# Side-chain swaps in a nanobody against a Youngiibacter DUF503 protein

The target was a DUF503 domain-containing protein from Youngiibacter, possibly just one domain of it, and the binder was a 112-residue nanobody. All structures and changes in binding described here were computed, not measured.

Target sequence: MIHTAIGRFTLRADHVNSLKEKRSIVSGLKSRVSSRFNASTCEADLMDSHKDIVIGVAVVSGSKETAMREMGRIADFIDLNGVAELISEEIEIHSF

Starting nanobody: EVQLVESGGGLVQAGGSLRLSCVASGIDISDKRMAWYRQPPGNERDWVATIRLSRLNYADSVKGRFTVSRDNAKNTLYLQMNSLEPEDTATYYCWDVIADIWGQGTLVTVSS

In silico complex, binder last:
């Protein structure tokens, strides 16, 4: 059985006033997640907002609990990033 | 030694309410990613809800009916279950997600 955890993380950077600065933050977050975790990442929504960021993350596992645990580690890592505030996290498990 | 101990399970009629408790010892749950899971009879464990600081996530099947909360002074996690349905019958488990520590579970039976 294949299990996927998919996370949608919404962050806010109230101090950011340009898309260039936002793009740098997004690139940095994606890179740090990819280097620490065996996970796929993308910028998922709100591309034209200066202050709001949506990062999508996916992990795969043979266990629902392992997938959720790894996603939890990623979420906590994103929460401690220091450059944007994690406002919400939406996590789903899908099985095949 | 870290322990999670669930309580508050029992028999309840459909449409009823029940509050589960998970008392933690050996850790401070105030800054932990904590979750509720349930295992229906003869089925796999299913995720119910997760709490991290002020952020809450719920499975679609329980959204609007179940509420997770935490009392940091009592080091206790709660699951308030309203509008219970027979499909909610399961053993409910408390989980420290990152530490991978489970409680023993508490049985909830919802009769029609």
């Amino acid at each position: 059985m294949i299990h996927t955890a998919i996370g949608r993380f919404t962050l806010r950077a109230d101090h950011v006033n340009s898309l260039k600065e936002k793009r740098s933050i997004v690139s940095g977050l994606k890179s740090r997640v990819s280097s620490r975790f065996n996970a796929s990442t993308c910028e998922a929504d709100l591309m034209d907002s200066h202050k709001d960021i949506v990062i999508g993350v996916a992990v795969v596992s043979g266990s629902k609990e392992t997938a959720m645990r790894e996603m939890g580690r990623i979420a906590d890592f994103i929460d401690l990033n220091g450059v944007a505030e994690l406002i919400s996290e939406e996590i789903e498990i899908h099985s095949f | 030694e870290v322990q999670l101990v669930e309580s508050g399970g029992g028999l309840v009629q459909a449409g009823g309410s029940l509050r589960l408790s998970c008392v933690a010892s050996g850790i401070d749950i105030s800054d932990k990613r904590m979750a509720w899971y349930r295992q229906p009879p003869g089925n796999e464990r299913d995720w119910v809800a997760t709490i991290r600081l002020s952020r809450l996530n719920y499975a679609d099947s329980v959204k609007g009916r179940f509420t997770v909360s935490r009392d940091n002074a009592k080091n206790t996690l709660y699951l308030q279950m309203n509008s219970l349905e027979p499909e909610d019958t399961a053993t409910y488990y408390c989980w420290d997600v990152i530490a991978d520590i489970w409680g023993q579970g508490t049985l909830v039976t919802v009769s029609s």

Residues are numbered sequentially along each chain, not by an antibody scheme. In the starting model, the nanobody lay across a target helix and the neighbouring strand region. Its CDR3 and framework residues Y37, D46, W47 and W102 covered the helix around K64, E65, M68 and R69. Binder R33 in CDR1, with R52 and R55 in CDR2, formed salt bridges to an acidic patch of target D76, D79 and E89, while binder N57 hydrogen-bonded to the strand backbone. This design was the first lead, and each variant was made from the current lead.

1. With the starting design as the baseline, I98F in CDR3 lowered predicted affinity. I98 had rested against target G72 and R73, with a backbone hydrogen bond to R69. The phenylalanine spread further, over R69, G72, R73 and D76, but that bond disappeared, as did the one from binder R33 to the G72 backbone. Despite new framework contacts with target K64 and I91, the ring may have been too bulky to sit closely on the helix.

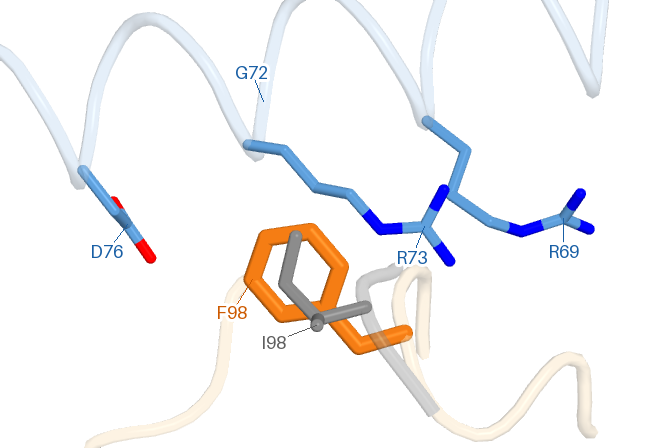
I98F beside target R69, G72, R73 and D76, with the old side chain in gray, the new one in orange and target residues in blue. Each close-up shows one of several predicted models, with close polar atoms joined by dashes; a bond that most other predictions lack is treated as absent in the text.

2. Benchmarked against the current lead, the CDR3 variant W95F ranked lower for predicted binding. The tryptophan had lain on target E65, M68 and R69, whereas the phenylalanine made no lasting contact. Binder V97 and I98 also lost their backbone hydrogen bonds to R69. These losses accompanied the decline but did not establish its cause.

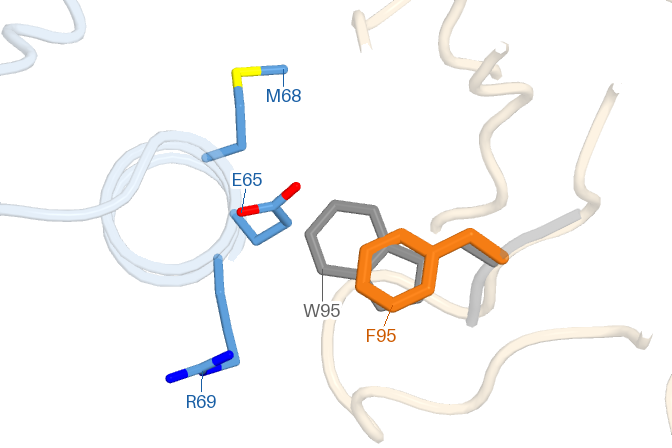
W95F with target E65, M68 and R69.

3. Here R52S in CDR2 sharply lowered predicted binding. The arginine had formed a salt bridge with target D76, and with serine the complex could not be modelled reliably. A long, positive side chain reaching the acidic patch was probably important for anchoring the nanobody.

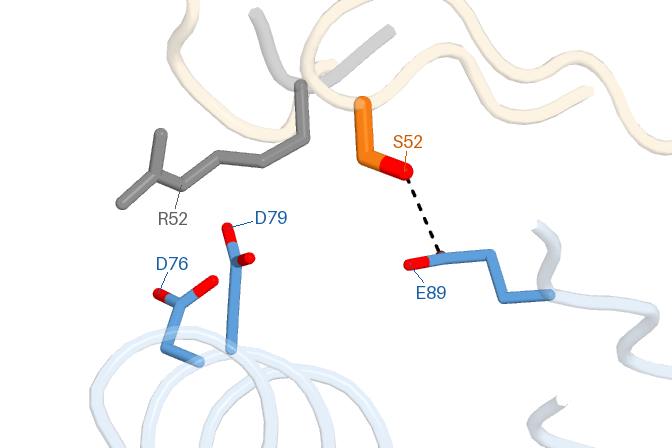
R52S with target D76, D79 and E89.

4. For the A99N variant, computed affinity held roughly steady. Alanine and asparagine alike only grazed target R69, so this CDR3 position seemed to offer the added amide no useful partner. The swap was not kept.

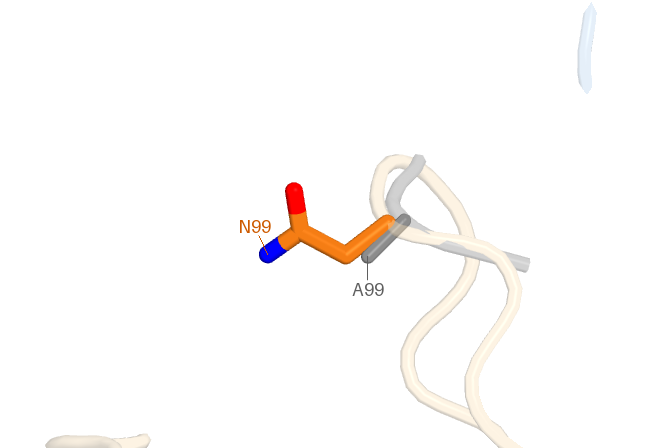
A99N, with no target residue near enough to be drawn.

5. Under R55F, predicted affinity moved upward, and this variant became the current lead. The CDR2 arginine had made salt bridges with target D79 and E89 while lying against L86, S88 and E89. Phenylalanine gave up the salt bridges but covered the whole stretch from L86 to E89, now including I87, and binder N57 gained packing against I91. A flat, nonpolar ring apparently suited this strand surface better, perhaps because exposed salt bridges compete with water and can contribute little.

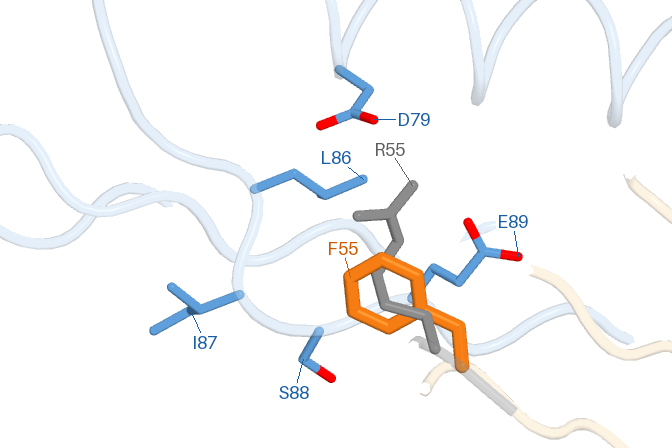
R55F with target D79, L86, I87, S88 and E89.

6. Relative to the new lead, N57E in CDR2 greatly lowered predicted affinity. The asparagine had hydrogen-bonded to the backbone of target E89 and I91 and nestled against E90 and I91. Glutamate retained the packing and the I91 bond but lost the bond to E89. Unlike an amide, its carboxylate cannot donate a hydrogen bond, and it brought negative charge to an already acidic strand. Either could have contributed.

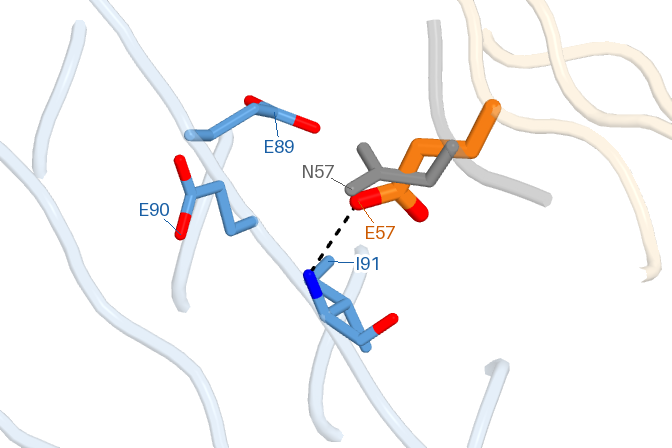
N57E with target E89, E90 and I91.

7. Set against the current lead, F55L ranked lower for computed binding. Leucine still touched target L86, S88 and E89 but no longer reached I87, and a new hydrogen bond from binder N57 to E89 did not compensate. Nonpolar character alone seemed insufficient without the ring's broad face.

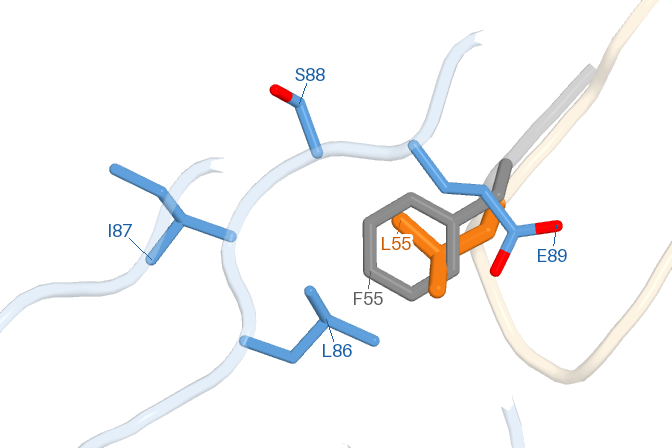
F55L with target L86, I87, S88 and E89.

8. Here R33G in CDR1 reduced predicted binding severely. R33 had lain against target G72 and formed salt bridges with D76 and E89, linking the helix and the strand. The glycine variant gave no dependable bound structure. Losing that charged link was the likely cause, though glycine may also have loosened the loop.

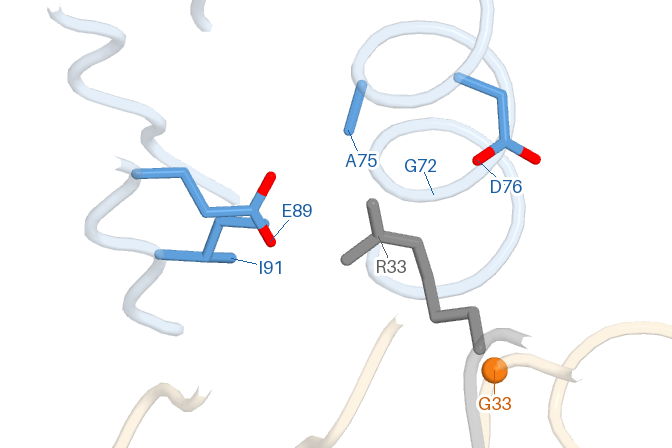
R33G with target G72, A75, D76, E89 and I91.

9. For N57K, predicted affinity declined steeply. The asparagine's hydrogen bonds to the target's E89 and I91 backbone vanished, and lysine only brushed I91 and E92. The salt bridge from binder D46 to target K64 was lost too. Since either charge fared badly here, the site appeared to depend on a short, neutral amide fitting the strand backbone.

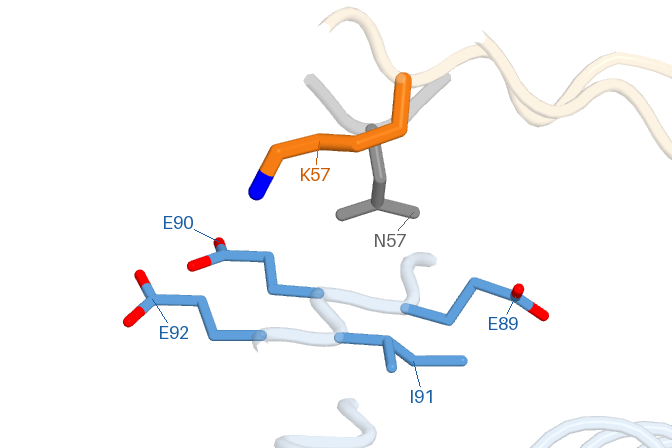
N57K with target E89, E90, I91 and E92.

10. Under D100E, computed affinity hardly moved, and the lead was unchanged. Both acids at this CDR3 position lay against target R69 and formed a salt bridge with it. Binder W95 lost its packing on R69 and V97 its backbone hydrogen bond to that residue, at no evident net cost. The flexible arginine could presumably meet an acid of either length.

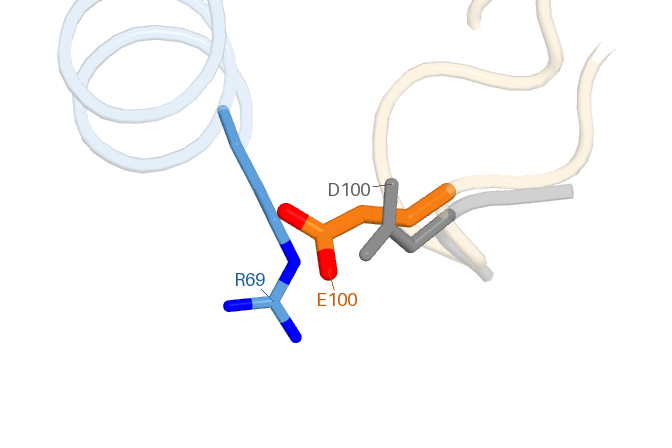
D100E with target R69.

11. With the R55F-containing lead as the baseline, a repeat of A99N kept predicted affinity about level. Again, both the old and new residues made only glancing contact with target R69, consistent with a position at the edge of the interface. Alanine stayed.

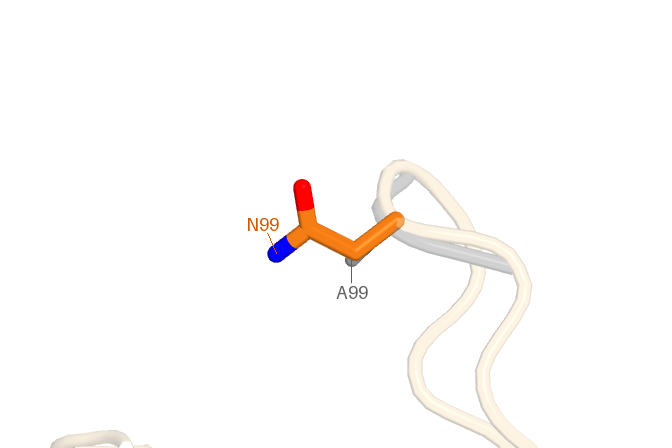
A99N, with no target residue within drawing range.

12. Compared with the current lead, I98N ranked lower for predicted binding. Asparagine made a hydrogen bond to target D76 but gave up isoleucine's packing on G72 and R73 and the backbone bond to R69. Binder R52 also stopped packing on D76. Elsewhere, binder W47 touched target E92, while binder D60 drew near that same like-charged residue. The new polar contact seemed a poor exchange for a close nonpolar fit on the helix.

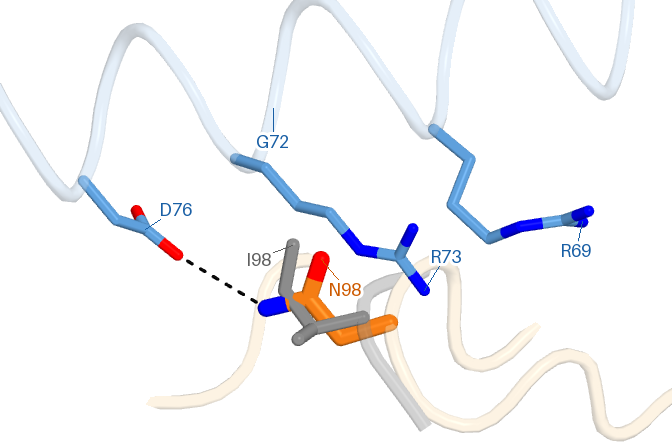
I98N with target R69, G72, R73 and D76.

13. Here W95L raised predicted binding, and the variant became the current lead, carrying R55F with it. Leucine kept none of the tryptophan's steady contacts with target E65, M68 and R69. Binder V97 and I98 lost their backbone hydrogen bonds to R69, and binder D60 came close to target E92. The contacts did not explain the gain, particularly as W95F had shed the same interactions and ranked lower.

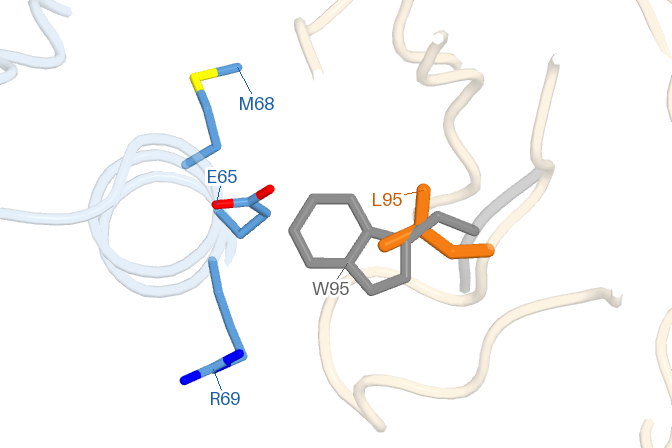
W95L with target E65, M68 and R69.

14. For F55W, modelled affinity declined. Tryptophan covered target L86 through E89 just as phenylalanine had, but binder N57 lost its hydrogen bond to the E89 backbone. The larger ring may have nudged CDR2 out of its preferred alignment with the strand.

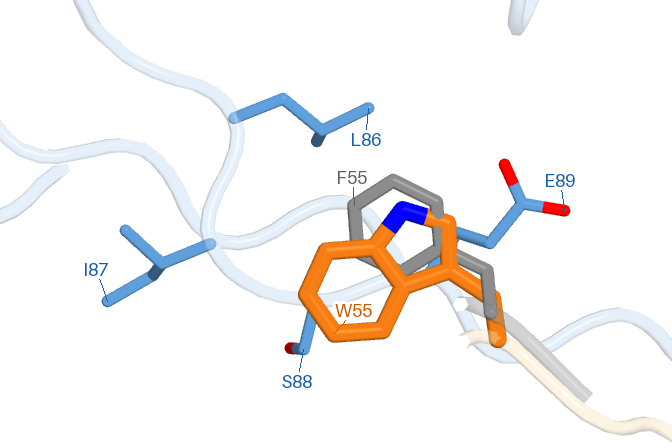
F55W with target L86, I87, S88 and E89.

15. Under F55I, predicted affinity moved far downward. Isoleucine touched only target E89, abandoning L86, I87 and S88, and binder W47 lost contact with target I93. Branching close to the backbone probably left it unable to lie along the strand as phenylalanine, or even leucine, could.

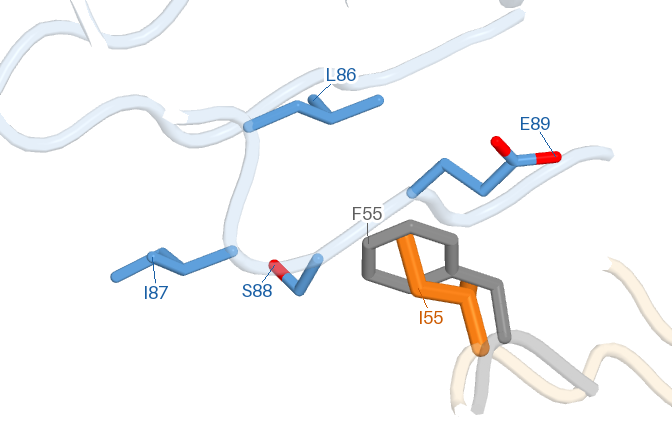
F55I with target L86, I87, S88 and E89.

16. With the current lead as the baseline, I98V lowered predicted affinity. Valine, one carbon smaller, remained against target R73 but lost G72. Glycine leaves an open spot on a helix surface, and isoleucine seemed to fit it better than the smaller, larger or polar replacements tried.

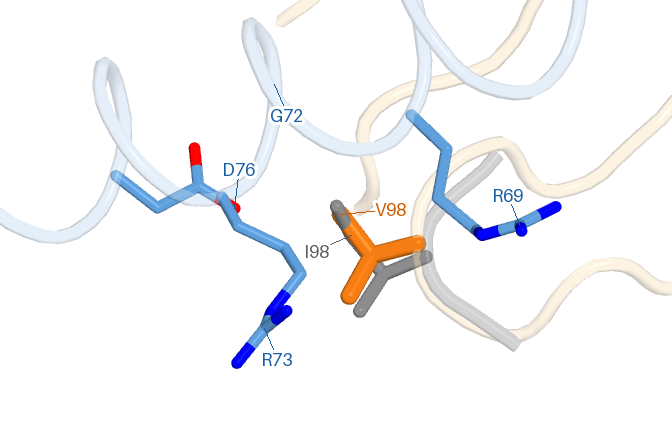
I98V with target R69, G72, R73 and D76.

The best design overall carried R55F and W95L. It ranked far above the start for predicted binding, and its interface was modelled with confidence.

Final nanobody: EVQLVESGGGLVQAGGSLRLSCVASGIDISDKRMAWYRQPPGNERDWVATIRLSFLNYADSVKGRFTVSRDNAKNTLYLQMNSLEPEDTATYYCLDVIADIWGQGTLVTVSS

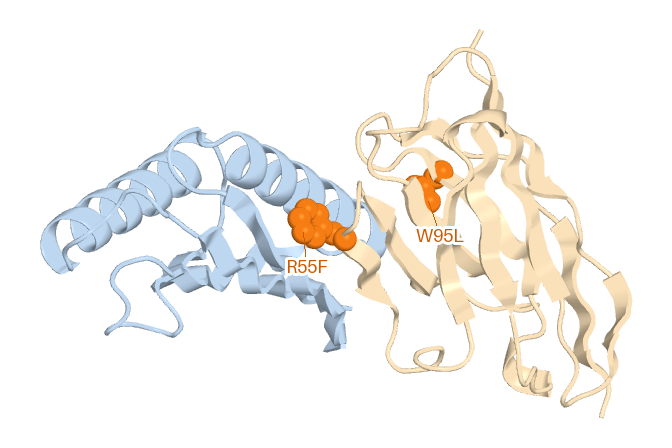
The final complex, with the target in pale blue, the binder in pale orange and the side chains that differ from the start as orange spheres.

For this target, the predictions favored binder arginines at 33 and 52, facing the acidic patch of D76, D79 and E89. Along the target strand, they favored phenylalanine at binder position 55 over L86 to E89, and asparagine at 57 bonding to the E89 and I91 backbone. On the helix, they preferred isoleucine at 98 against G72 and R73, and accepted either acid at 100 opposite R69. Leucine was preferred at 95 for reasons the contacts left unclear, while alanine and asparagine were interchangeable at 99. Framework contacts with target K64, E65, M68 and I93 completed the interface but were not tested directly. The predictions argued against stripping away the arginines at 33 or 52, placing a charge at 57, replacing the ring at 55 with a larger or aliphatic side chain, using phenylalanine at 95, or changing the size or polarity of residue 98.